Student: The target is an SDR family NAD(P)-dependent oxidoreductase from Mesorhizobium sp.

Target sequence: MMLLSGRTAIVVGASSGIGLATSREAANRGAHVVMVSRSAEKLEQASQGIAGQPAVFPVDMLDGAGLASAFADFARVDYVVITAVADELARRAPIDQLSDDQIERSFDKMRGYVRILRILAPKLSADGAIVLLCGASAARAPGPGFALLSAESSAIVGWAGRSPRNSRPSA

Starting minibinder: RRRRRLRFGGVEVEVDDDASDSAEDLLATLFRGADPSVRPTVRPLDPRTVVLELDDEDQAAFERAAAR

The two are predicted to dock like this:
């Protein structure tokens, strides 16, 4: 569609769920969509339903070198959408049932978001936009196991709010 | 900070009053086909940056609508 014509949209988590739906709608609105997720097979399959021959980059958001390579040829981007990744990053457990591996990986999403935004935020056009998806808010997380997810969401929010500008206008 | 409400096919979100047109366009794109039962919690960080928080029920409703 003409609304996003001439715009480049990077969608992380694009192979399923909200990321796939966003990729489809952005392409239908005329954007050039760049679909990013870990699985080449899922991305290839997902991209077949997307208008305008989207670019496909199978890369793990924890792979900093891979991300740098995937985005090297983009001088500017207009939209960045980062959804939850599949796998254990979306999982939760009561505090007394967390494995060491879950603890080690509990901030993988935040680290991935930071790696992506470190590369893409400097490339964001002046009238571009970023949408970040998180699972649950810290203030509203019910029951055990949500504390780590809430802490991770809060860290993402705090970091992202700092990065677009030098200082906040509130001073 | 001042906030305003945006509505996309029955889905309502709050953004900063000075949210950019591009942020509105991206949100409209995200929620174009969303089920009206979706109730996202939105944390607007600055005019260009929005964090969406979805619980499991909201995410499932979004994915059902998106699969169409």
């Amino acid at each position: 569609m003409m609304l996003l014509s001439g715009r480049t949209a990077i969608v992380v988590g694009a192979s399923s769920g909200i990321g796939l739906a966003t990729s489809r709608e952005a392409a239908n609105r005329g954007a050039h969509v760049v679909m990013v997720s870990r699985s080449a097979e899922k991305l290839e399959q997902a991209s077949q339903g997307i208008a305008g021959q989207p670019a496909v980059f199978p890369v793990d958001m924890l792979d900093g070198a891979g991300l740098a390579s995937a985005f090297a040829d983009f001088a500017r981007v207009d939209y960045v959408v980062i959804t939850a990744v599949a796998d254990e990053l979306a999982r939760r457990a009561p505090i007394d049932q967390l494995s060491d591996d879950q603890i080690e990986r509990s901030f993988d999403k935040m680290r991935g978001y930071v790696r992506i935004l470190r590369i893409l935020a400097p490339k964001l056009s002046a009238d571009g936009a970023i949408v970040l998806l998180c699972g649950a808010s810290a203030a509203r997380a019910p029951g055990p196991g949500f504390a780590l997810l809430s802490a991770e969401s809060s860290a993402i929010v705090g970091w992202a709010g700092r990065s677009p500008r030098n200082s906040r206008p509130s001073a | 900070r001042r906030r305003r409400r945006l509505r996309f096919g029955g889905v309502e979100v709050e953004v900063d009053d000075d949210a950019s047109d591009s942020a509105e366009d991206l949100l409209a794109t995200l929620f174009r086909g969303a089920d009206p039962s979706v109730r996202p919690t939105v944390r607007p960080l600055d005019p260009r940056t929005v964090v969406l928080e979805l619980d499991d029920e909201d995410q499932a409703a979004f994915e059902r609508a998106a699969a169409r």

Tutor: All structures and outcomes here are computed predictions about the interface, not measurements.

Student: The first trial is L52I. Binder Leu52 pairs its strand backbone with target Leu132 and Cys134, and its side chain meets Val131 and Leu133. Gain, loss or neutral?

Tutor: Predicted neutral, so Leu stays. Ile keeps the backbone bonds and Val131 but loses Leu133, while binder Leu30 loses Val131. A similar hydrophobic side chain apparently suffices.

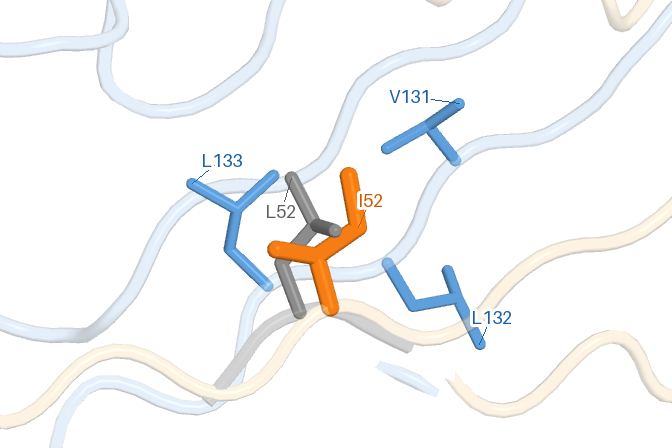
L52I near target Val131 and Leu133, with the old side chain gray, the new one orange and target residues blue. Here and below, any dashes link polar atoms that lie close in one sampled model; the description keeps to bonds found in a majority of the models.

Student: Binder Glu63, in the second helix, rests against target Gly17. Would E63T hurt binding?

Tutor: Likely no real effect, and Glu stays. Thr only grazes target Gly17 and Ile18, suggesting this contact matters little.

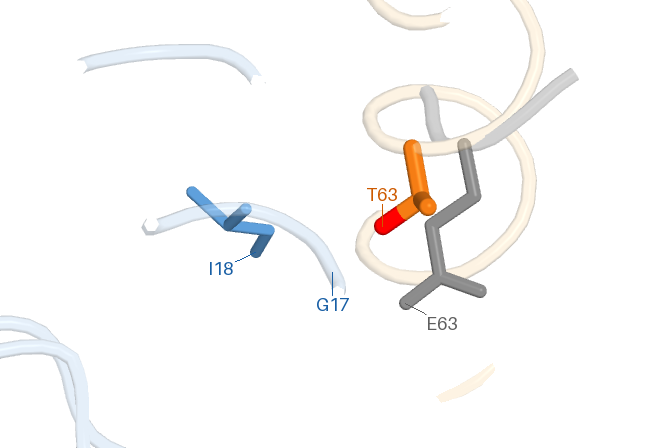
E63T near target Gly17 and Ile18.

Student: Binder Asp46, on the third strand, just brushes target Pro164. If I only have budget for improvements, does D46Y qualify?

Tutor: It doesn't; predicted binding falls sharply, with no reliable placement of the binder. So faint a contact doesn't explain that. Perhaps Asp stabilizes the turn that follows.

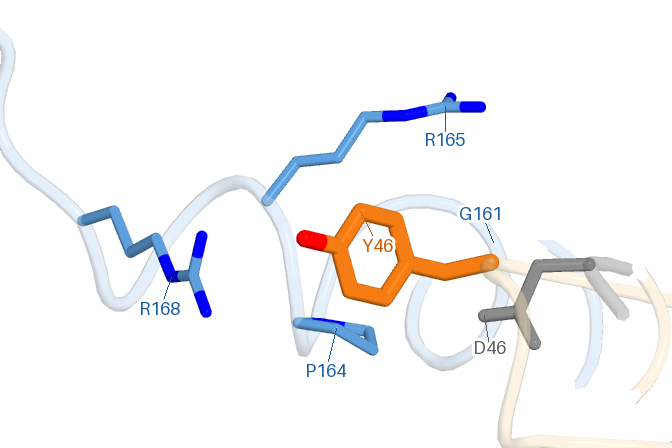
D46Y near target Gly161, Pro164 and Arg165.

Student: Does D46N+L52H, at those same binder positions by target Pro164 and Val131, sacrifice binding strength?

Tutor: Yes, heavily in the prediction, and the pose becomes uncertain. Polar His may suit the hydrophobic patch poorly, but Asn could also be responsible.

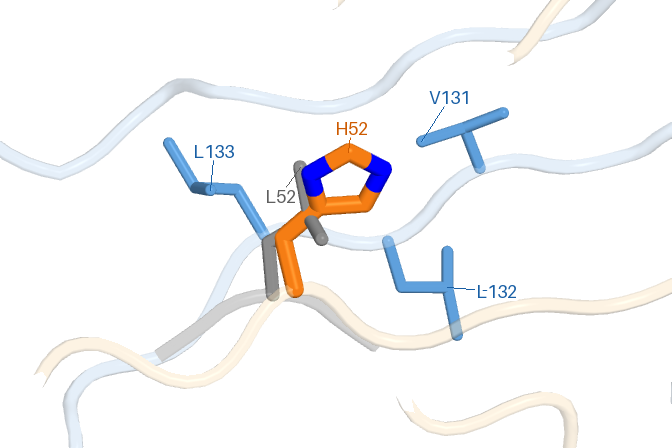
L52H near target Val131, Leu132 and Leu133.

Student: Binder Arg32, in the first helix, touches target Glu25 near the like-charged Arg29. Binder Gln59 skims target Ile18. How is binding affected by R32P+Q59L?

Tutor: Very negatively, by prediction, with no dependable pose. Proline may distort the helix, though the two mutations aren't separated.

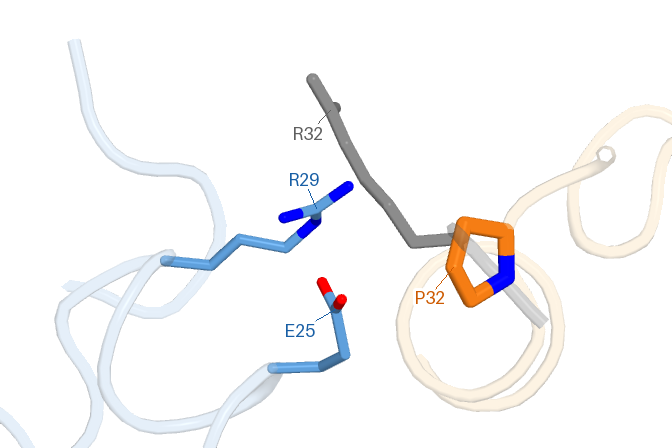
R32P near target Glu25 and Arg29.

Student: Binder Ala28 grazes target Arg29, and binder Glu53, on the pairing strand, touches target Cys134. How would you label A28Y+E53W?

Tutor: A predicted loss, with the binding mode unresolved. Either large ring might crowd the interface.

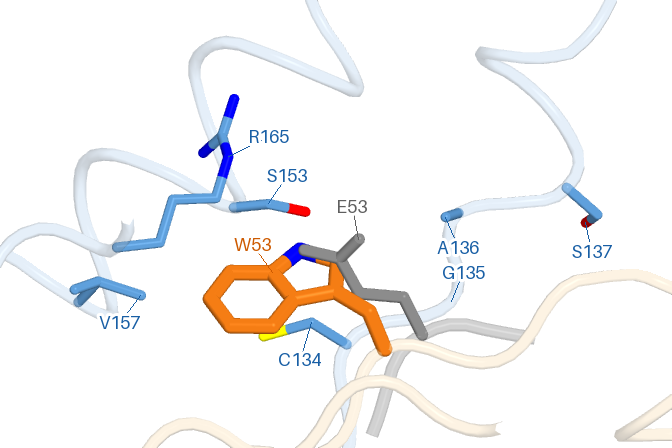
E53W near target Cys134, Ser137 and Val157.

Student: Like Leu52, binder Leu54 touches target Leu133 and bonds to the Cys134 backbone. Would L52F+L54Y hurt?

Tutor: Yes, it's predicted to hurt, and no convincing pose emerges. One or both rings may be too bulky for close strand pairing.

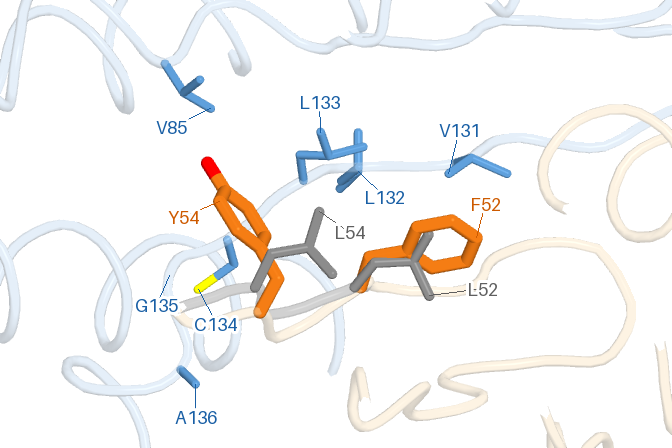
L52F+L54Y near target Val131, Leu133 and Cys134.

Student: In the binder's first helix, Thr29 touches target Glu25, Ala26 and Arg29, hydrogen bonding to the last. Binder Leu30 meets target Thr22 and Val131. Does T29V+L30I make my budget?

Tutor: It qualifies; predicted binding rises, and this becomes the working design. Val keeps Thr's neighbors without the hydrogen bond, and Ile meets target Val81 and Val131. Binder Glu53 gains a hydrogen bond to target Ser137, and binder Asp55 settles against target Arg140. Better hydrophobic fit may be the reason, but neither mutation can be credited alone.

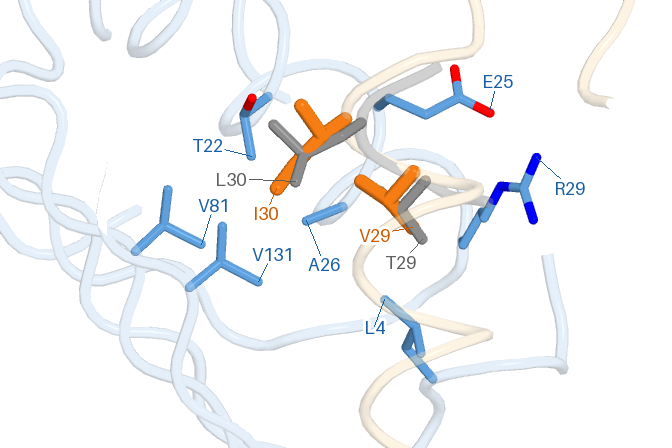
T29V+L30I near target Thr22, Ala26, Arg29, Val81 and Val131.

Student: Back to binder Leu52, against target Val131 and Leu133. Does L52Q sacrifice strength?

Tutor: Yes, the predicted loss is large, and the binder has no trustworthy placement. Since Ile is tolerated, this position probably needs a nonpolar side chain. Burying an amide without partners is costly.

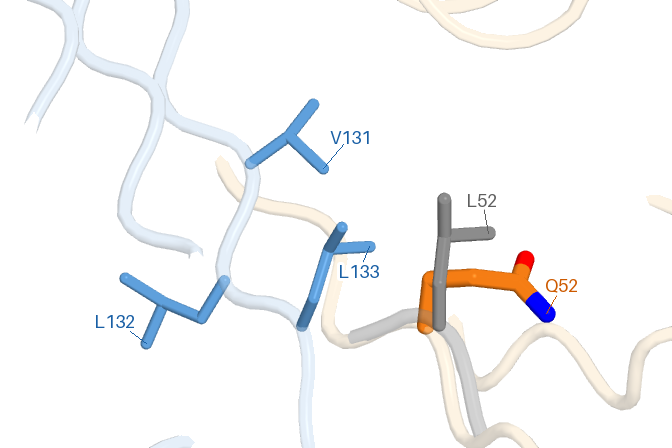
L52Q near target Val131, Leu132 and Leu133.

Student: Binder Asp55, in a loop, forms a salt bridge with target Arg140. What does D55N do to binding?

Tutor: Little, by prediction, so Asp stays. Asn loses the bridge and only brushes target Ala136, while binder Val29 and Glu53 pick up target Thr22 and Val157, respectively. The bridge seems dispensable, or those contacts compensate.

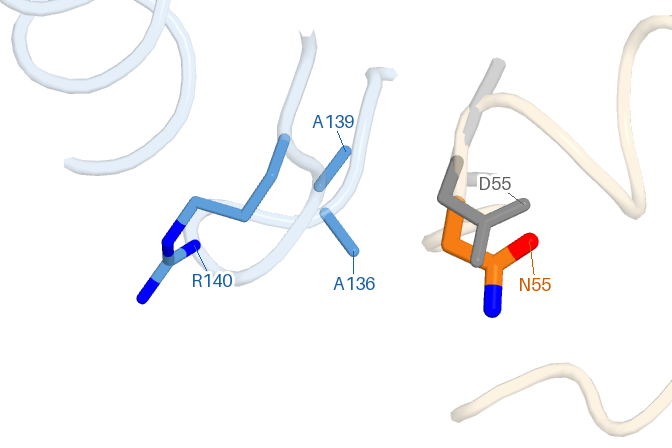
D55N near target Ala136 and Arg140.

Student: Binder Pro44, in the third strand, has no lasting target contact. Is P44L a gain, a loss or neutral?

Tutor: A predicted gain, and it joins the working design. Leu makes no steady contact either. Binder Ser22 gains a hydrogen bond to the target Gly128 backbone, while binder Asp55 packs less against target Arg140. Replacing proline restores a backbone NH, which may regularize the strand.

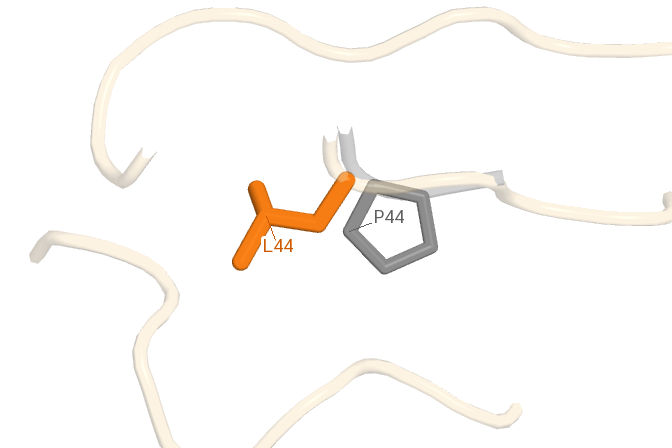
P44L, with no target residue close enough to draw.

Student: Binder Ser22 hydrogen bonds to the backbone of target Asp127 and Gly128, and binder Ala66 touches target Gly17. Would S22L+A66V hurt?

Tutor: Yes, it's predicted to hurt badly. Leu touches the same loop but without those bonds, Val meets target Ala21, and binder Val50 gains target Val131. I suspect the missing hydroxyl, though Val66 could contribute.

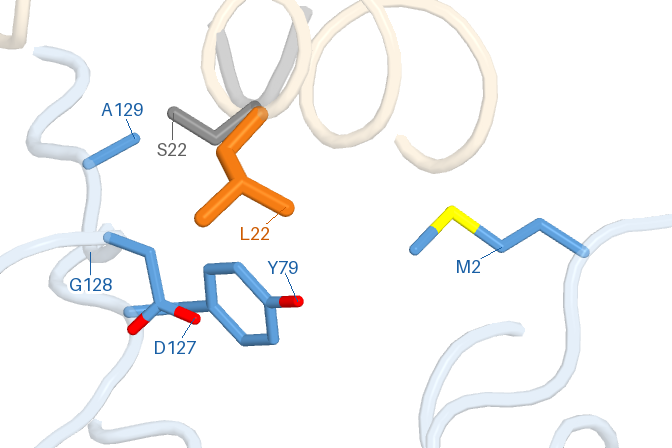
S22L near target Asp127, Gly128 and Ala129.

Student: Binder Ala23, in the first helix, lightly touches target Ala129. Is A23W worth my budget?

Tutor: No, predicted binding drops steeply. Trp still only grazes Ala129, and the pose shifts. Binder Asp25, Leu27 and Arg48 gain contacts with target Leu3, Val131 and Leu124, respectively, but the ring probably pushes the binder into a poorer overall fit.

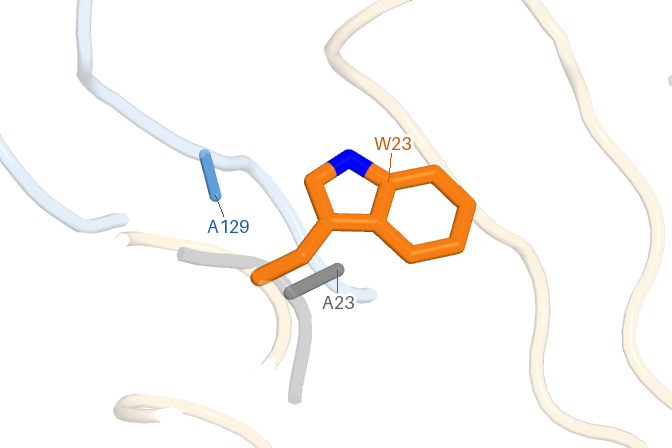
A23W near target Ala129.

Student: Binder Asp46 now has no steady target contact. Does D46L sacrifice strength?

Tutor: Yes, greatly in the prediction, leaving the pose uncertain. Tyr, Leu and the pair containing Asn all fare badly. Contacts don't explain this, but it fits a role for Asp in shaping the turn before the pairing strand.

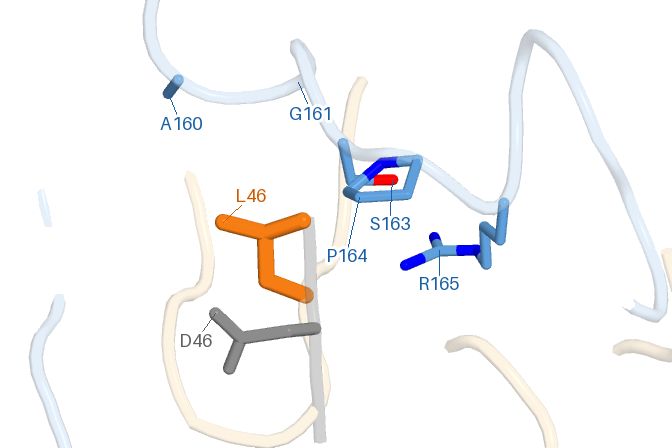
D46L near target Ala160, Gly161 and Pro164.

Student: Binder Thr41, in the third strand, also lacks a steady contact. How is binding affected by T41V?

Tutor: It isn't really, in the prediction, so Thr stays. The similarly shaped Val just reaches target Arg140, apparently too lightly to matter.

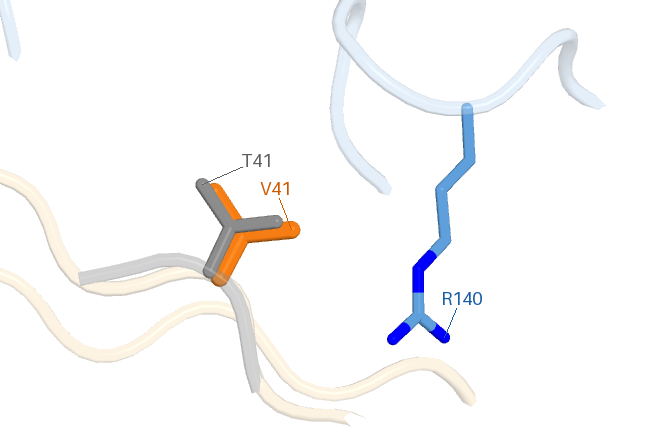
T41V near target Arg140.

Student: Binder Asp25 skims target Leu3, and binder Leu26 nestles among target Tyr79, Val81, Ala129 and Val131. What label does D25L+L26E get?

Tutor: A large predicted loss, with no credible pose. Burying a charge in that hydrophobic pocket is the likeliest cause, although L26E isn't isolated.

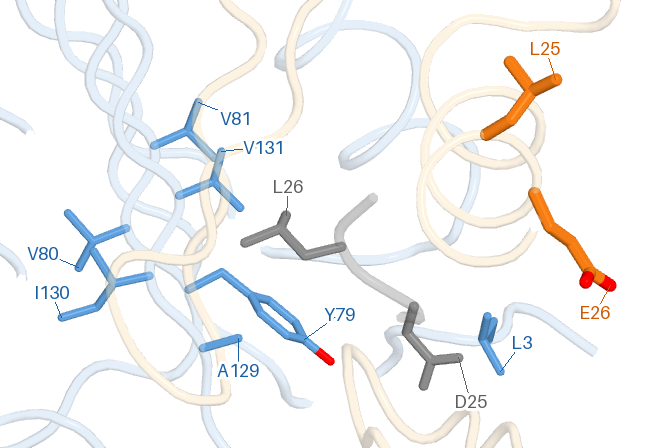
D25L+L26E laid onto the earlier design's pose, near target Leu3, Tyr79, Val81 and Val131.

Student: Binder Glu24, in the first helix, makes no lasting target contact. Would E24V hurt?

Tutor: No, it should help, according to the prediction, and it is kept. Val makes no steady contact either, though binder Asp25 now touches target Met2. The contacts offer little explanation, so the effect may be indirect.

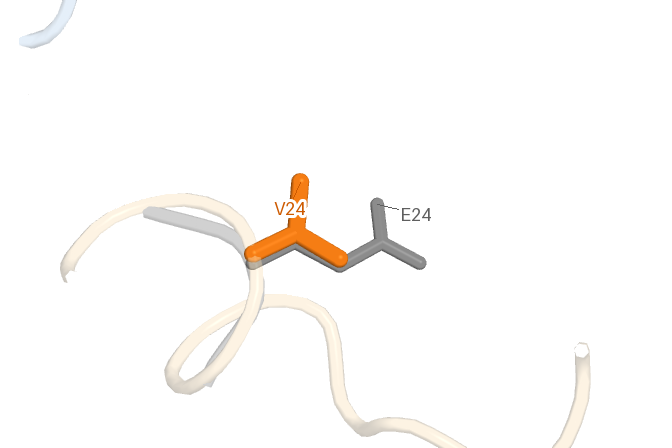
E24V, with no target residue close enough to draw.

Student: Which design comes out best overall?

Tutor: The one carrying E24V+T29V+L30I+P44L. Its modelled interface is confident, and it is predicted to bind far better than the start.

Final sequence: RRRRRLRFGGVEVEVDDDASDSAVDLLAVIFRGADPSVRPTVRLLDPRTVVLELDDEDQAAFERAAAR

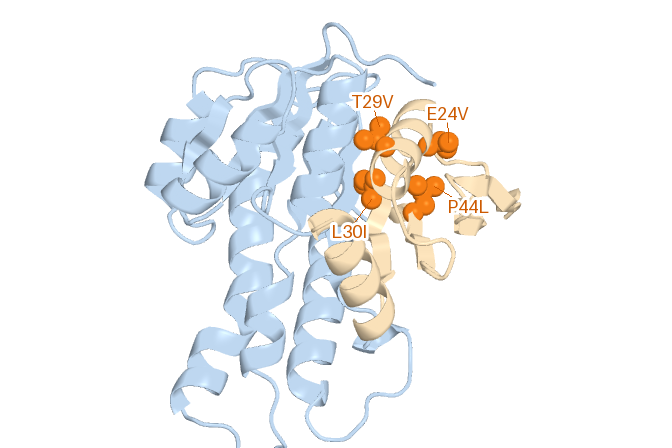
The final complex, with the target pale blue, the binder pale orange and the changed side chains as orange spheres.

Student: So what does this target want from a binder?

Tutor: The predictions favor a strand, binder Arg48 to Leu54, paired backbone to backbone with target Ile130 through Ala136. Position 52 does well with Leu or Ile, and Leu54 sits beside it on target Leu133.

They also favor aliphatic side chains on the binder's first helix: Leu26 in the pocket around target Tyr79, Val81 and Val131, Ile30 alongside, and Val29 against target Ala26. Small residues seem to suit that helix's start, with Ser22 bonding to the target Gly128 backbone and Ala23 adding little bulk. Away from direct contact, they favor binder Val24, Leu44 and Asp46.

They disfavor polar or charged residues on the hydrophobic patch, large rings near the strand or at position 23, and replacing Asp46. Proline at 32 is also suspect, though it appears only in a pair.